Designing a minibinder against a dirigent protein

The starting design is a 63-residue minibinder that lays its first helix across the strands and loops of a dirigent protein from Amborella trichopoda. Nothing here is measured: structures and outcomes alike are computed.

Target: MRGHSTAMAVAVLLLFSSHMATSNTESWREILGLQKEKVSHLHFYFHDVITGKNPTSIAVAGANTTLTSPTFFGLVNVVDNTLTKGPKPTSKLIGRGQGFFASSSQSEISFFMAINFVFMEGKFNGSTLTMVGRNPIMHKEREMTVVGGSGAFRLARGYAIAKTFVSDLRTKNAIVEYHITVIHF

Starting design: YVFTKKERKKIAKYQAVFRFGAAIANKKGTDFNDDDLALLLAMMKAFDNDDDDDDDDFDFDDE

Binder Phe3, Ile11 and Tyr14 cover a nonpolar target patch that includes Leu67, Phe72 and Leu75. Binder Arg19 forms a salt bridge with target Asp48, while binder Phe18 and Phe32 meet target Met138. Each trial swaps binder residues in the template, meaning the best design so far.

1. What follows from swapping Phe20 to Tyr, beside target Ser167 and Leu169, and Ala22 to Ser, against target Ile137 and Thr164? Prediction: The variant scores above the start and becomes the template. Tyr20 keeps the same contacts, while Ser22 adds hydrogen bonds to target Arg142, Thr164 and the Ile137 backbone. A small hydroxyl probably suits these polar partners, though neither swap is tested alone.

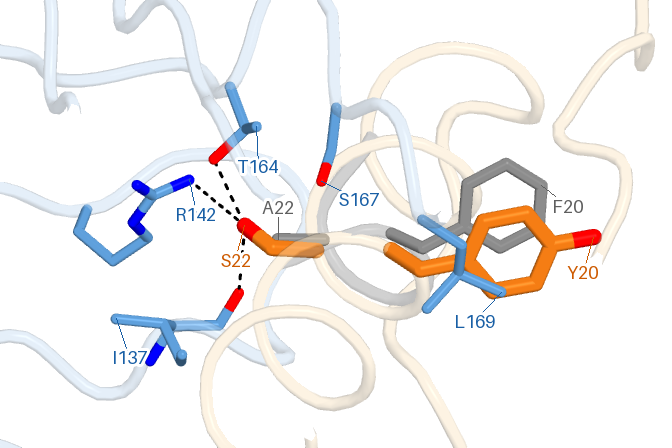
Phe20 to Tyr and Ala22 to Ser, old side chains gray and new orange, with target Ile137, Arg142, Thr164 and Leu169 in blue. Only one of the repeated predictions is pictured each time, with dashes for its possible hydrogen bonds; the description keeps to bonds found in a majority of the models.

2. Arg8 now grazes target Ala59, and Leu40, in the second helix, rests on target Met138. How do Arg8 to Ile and Leu40 to Gln fare? Prediction: They score below the template. Neither new residue keeps a steady contact, and uncovering the greasy methionine may be the cost.

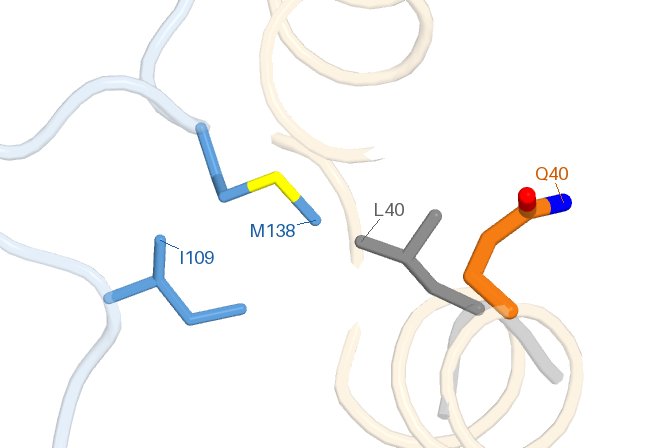
Leu40 to Gln, with target Ile109 and Met138.

3. What about Val17 to Lys and Thr30 to Asn, where the old residues only brush target Leu169 and Lys140, respectively? Prediction: This pair lands below the template. Both light touches persist, so the contacts offer no explanation.

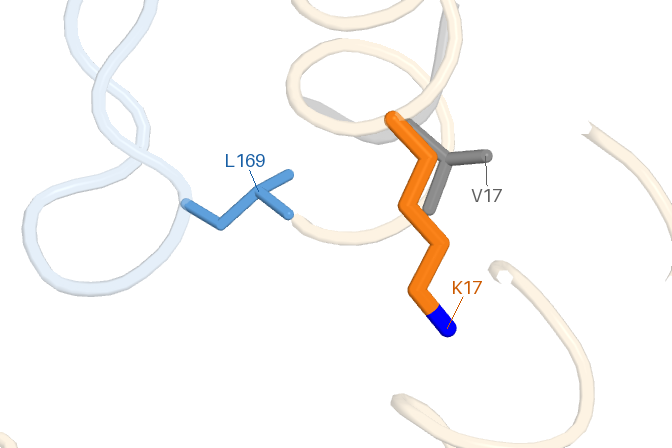
Val17 to Lys, beside target Leu169.

4. Gln15 hydrogen-bonds to target Asn77, while Asp59 in the binder's tail has no lasting partner. What do Gln15 to Leu and Asp59 to Gly bring? Prediction: Scoring above the template, the variant replaces it. Leu15 nestles against target Ile50 and Leu75, and Gly59 makes a backbone hydrogen bond with target Gly52. Burying nonpolar surface, loosening the tail, or both may help.

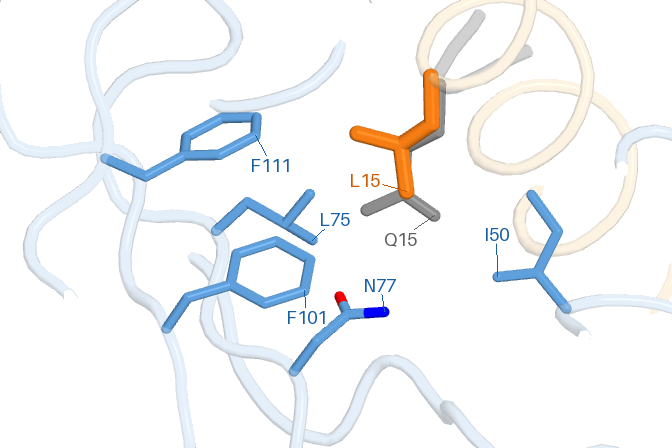
Gln15 to Leu, among target Ile50, Leu75, Asn77, Phe101 and Phe111.

5. Phe18 touches target Phe72, Ile109 and Met138; binder Asn26 meets target Lys163 and the Thr164 backbone. Where do Phe18 to Asp and Asn26 to Ser lead? Prediction: The design falls below the template. Ser26 adds hydrogen bonds to target Lys140 and Arg142, but Asp18 retains only target Ile109. Placing a charge among nonpolar groups likely outweighs the new bonds.

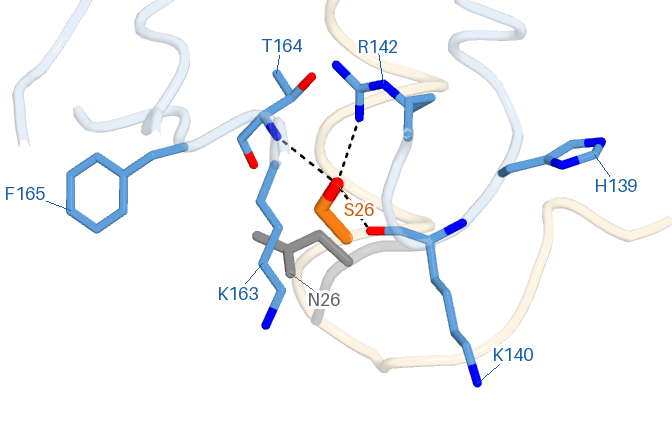
Asn26 to Ser, with target Lys140, Arg142, Lys163 and Thr164.

6. Lys27 has no stable contact, and Phe58 skims target Thr51 and Lys172. What comes of Lys27 to Asp and Phe58 to Ala? Prediction: Together they score below the template. Neither replacement engages the target, and so little contact changes that the cause is unclear.

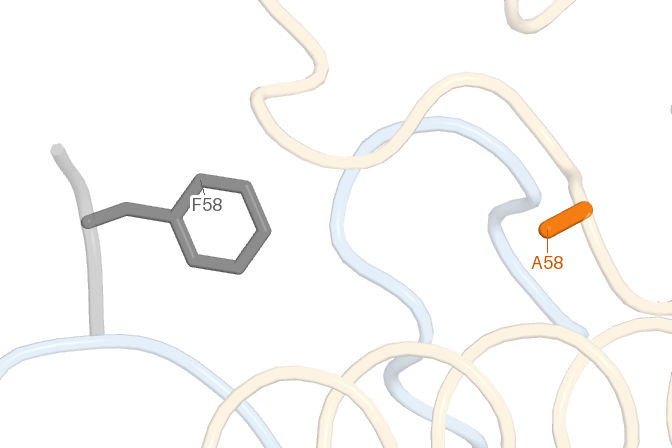
Phe58 to Ala, with the old binder overlaid on the new pose and no target residue near enough to draw.

7. Ile11 sits among target Ala59, Leu67, Phe72 and Leu75, and binder Gly59 bonds to target Gly52. How about Ile11 to Phe with Gly59 to Ala? Prediction: The result is below the template. Phe11 loses target Ala59, and the tail's hydrogen bond disappears. The ring may fit less neatly, or alanine may restrict the tail.

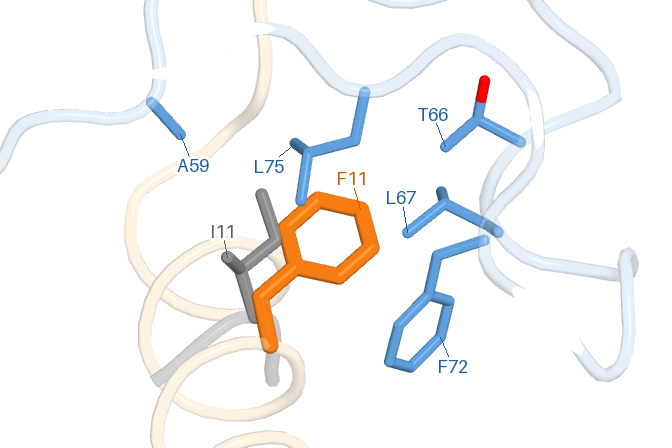
Ile11 to Phe, among target Ala59, Leu67, Phe72 and Leu75.

8. Glu7 leans on target Leu67, and Phe58 still skims target Thr51 and Lys172. What happens with Glu7 to Asp and Phe58 to Tyr? Prediction: The variant scores about level with the template, which stays. Asp7 reaches target Leu67 and Tyr58 brushes target Thr51, so these conservative swaps seem tolerated.

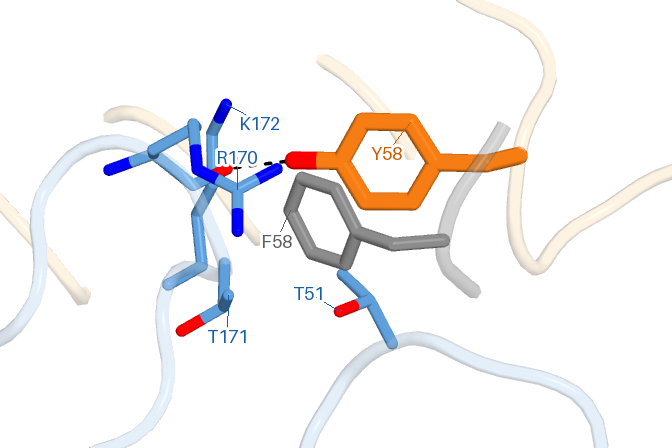
Phe58 to Tyr near target Thr51 and Lys172, with the old binder overlaid on the new pose.

9. Phe3 covers target Ala59, Ala61, Leu67 and Leu75, while binder Leu40 meets target Met138. What do Phe3 to Tyr and Leu40 to Arg do? Prediction: They score far below the template. Tyr3 keeps its neighbors and adds hydrogen bonds to the target backbone, but Arg40 leaves the methionine and Ser22 loses packing against target Ile137 and Thr164. Disturbing that region may be responsible.

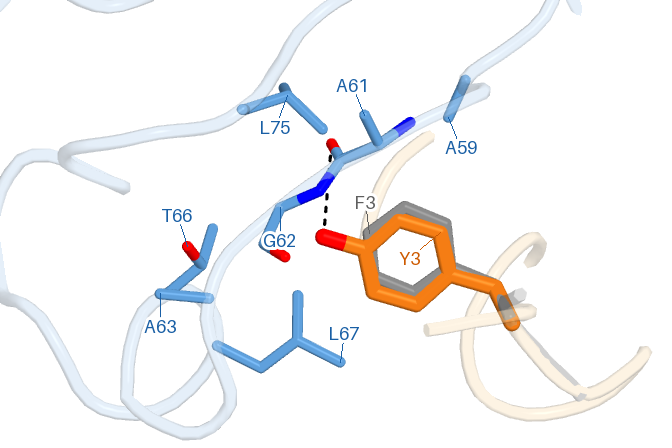
Phe3 to Tyr, with target Ala59, Ala61, Gly62, Leu67 and Leu75.

10. Arg19 pairs with target Asp48 and touches target Ala174; Ala25 lies against target Lys140. What follows from Arg19 to Glu and Ala25 to Trp? Prediction: The design drops far below the template. It cannot be placed reliably, so its contacts are unknown. Repulsion between acids and crowding by tryptophan are both plausible.

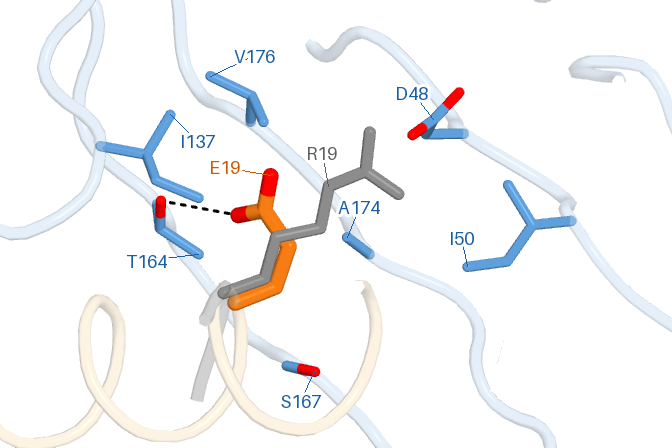
Arg19 to Glu, with target Asp48, Ile50 and Ala174.

11. Val17 brushes target Leu169, while Asp31 meets target His139 and the Lys140 backbone. How do Val17 to Glu and Asp31 to Glu compare? Prediction: This variant sits far below the template. Glu17 remains peripheral; Glu31 touches target Lys140 but loses the hydrogen bond and the histidine. The longer acid may overshoot, and binder Leu15 and Phe18 also lose some packing.

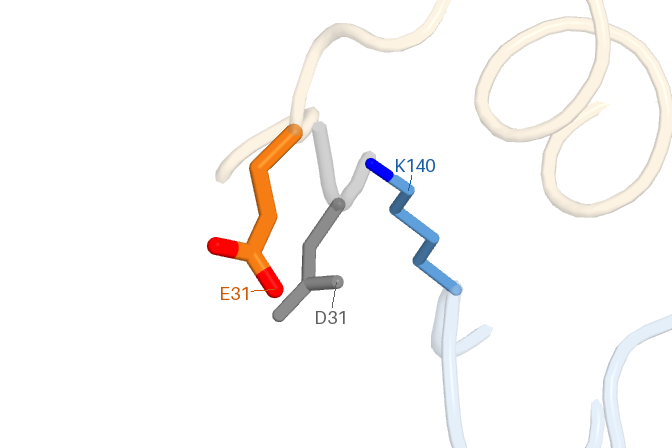
Asp31 to Glu beside target Lys140, with the old binder overlaid on the new pose.

12. Tyr20 rests on target Leu169 and bonds through its backbone to target Ser167; binder Leu41 has no regular partner. What about Tyr20 to Leu and Leu41 to Gln? Prediction: The pair scores below the template. Contacts at both positions are unchanged, although binder Ala23 loses target Val166, perhaps through a small helix shift.

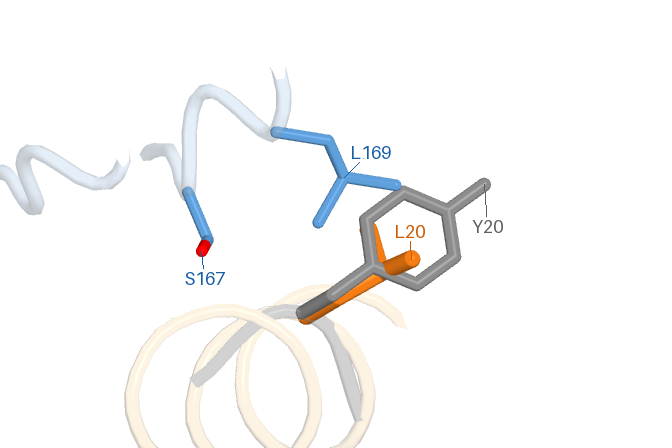
Tyr20 to Leu, beside target Ser167 and Leu169.

13. Phe18 spans target Phe72, Ile109 and Met138, and binder Phe32 holds that methionine by packing and a backbone hydrogen bond. Where do Phe18 to Met and Phe32 to Leu lead? Prediction: The design scores above the template and takes its place. Leu32 preserves both interactions. Met18 gives up only target Phe72, which binder Lys10 now touches, and Tyr14 gains a hydrogen bond to the backbone of target Thr71. Slimmer nonpolar side chains may let the helix settle.

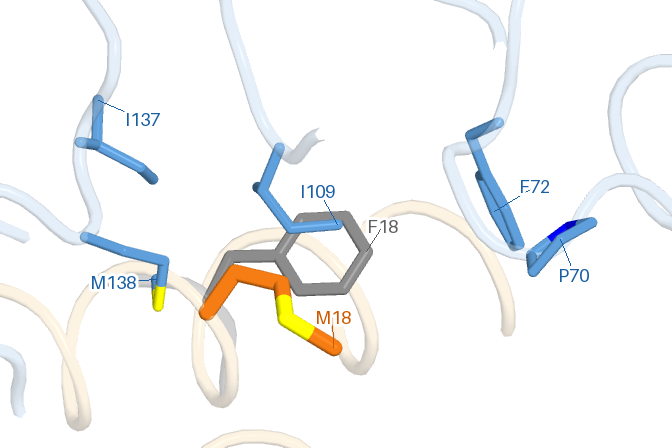
Phe18 to Met, with target Phe72, Ile109 and Met138.

14. Ile11 still contacts target Ala59, Leu67, Phe72 and Leu75, and binder Tyr14 meets target Thr71 and Phe72. What comes of Ile11 to His and Tyr14 to Pro? Prediction: They land far below the template. His11 keeps only the leucines, and Pro14 only the phenylalanine. Proline probably disrupts the helix, while histidine brings polarity to a greasy patch.

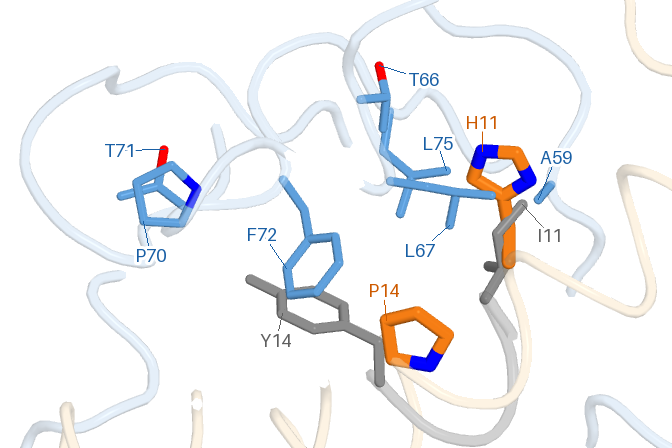
Ile11 to His and Tyr14 to Pro, with target Leu67, Thr71, Phe72 and Leu75.

15. With Arg19 against target Asp48 and Ala174, and Leu40 on target Met138, how do Arg19 to Asn and Leu40 to Ile fare? Prediction: The variant scores below the template. Ile40 still reaches the methionine, but Asn19 retains only target Ala174, and binder Leu32 loses its backbone hydrogen bond. The missing salt bridge is a likely cause.

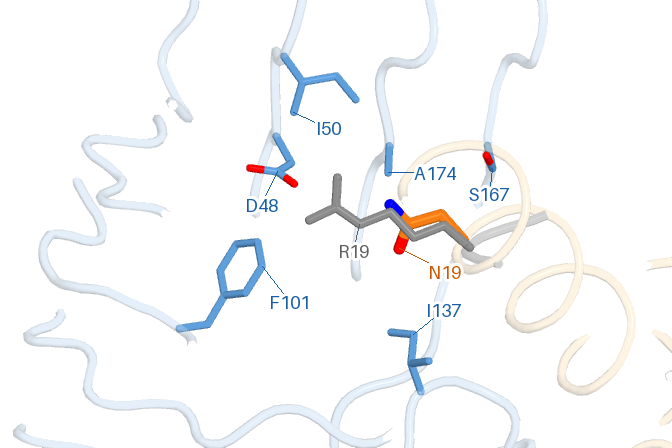
Arg19 to Asn, with target Asp48, Ile50 and Ala174.

The best design comes from trial 13 and scores far above the start, with a confidently predicted interface. It carries Leu15, Met18, Tyr20, Ser22, Leu32 and Gly59.

Final design: YVFTKKERKKIAKYLAVMRYGSAIANKKGTDLNDDDLALLLAMMKAFDNDDDDDDDDFGFDDE

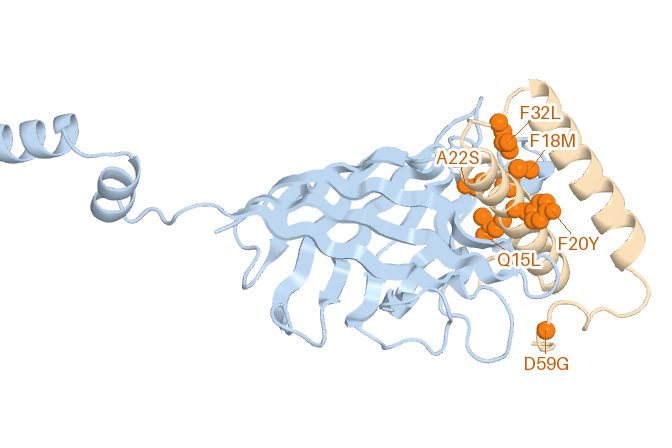
The final complex, target pale blue and binder pale orange, with side chains changed from the start as orange spheres.

Because the swaps come in pairs, preferences at single positions remain inferences. The predictions favor nonpolar or aromatic side chains at binder positions 3, 11 and 14, over target Leu67, Phe72 and Leu75. They also favor leucine at 15, which ends up against target Ile50, Phe101 and Phe111, and nonpolar residues at 18, 32 and 40 around target Met138.

The favored polar contacts are specific: Arg19 opposite target Asp48, a small hydroxyl at 22 for target Arg142 and Thr164, and the short Asp31 for the backbone of target Lys140. The predictions argue against charged or polar groups at 18 and 40, rings at 11, proline within the first helix, and giving up the salt bridge.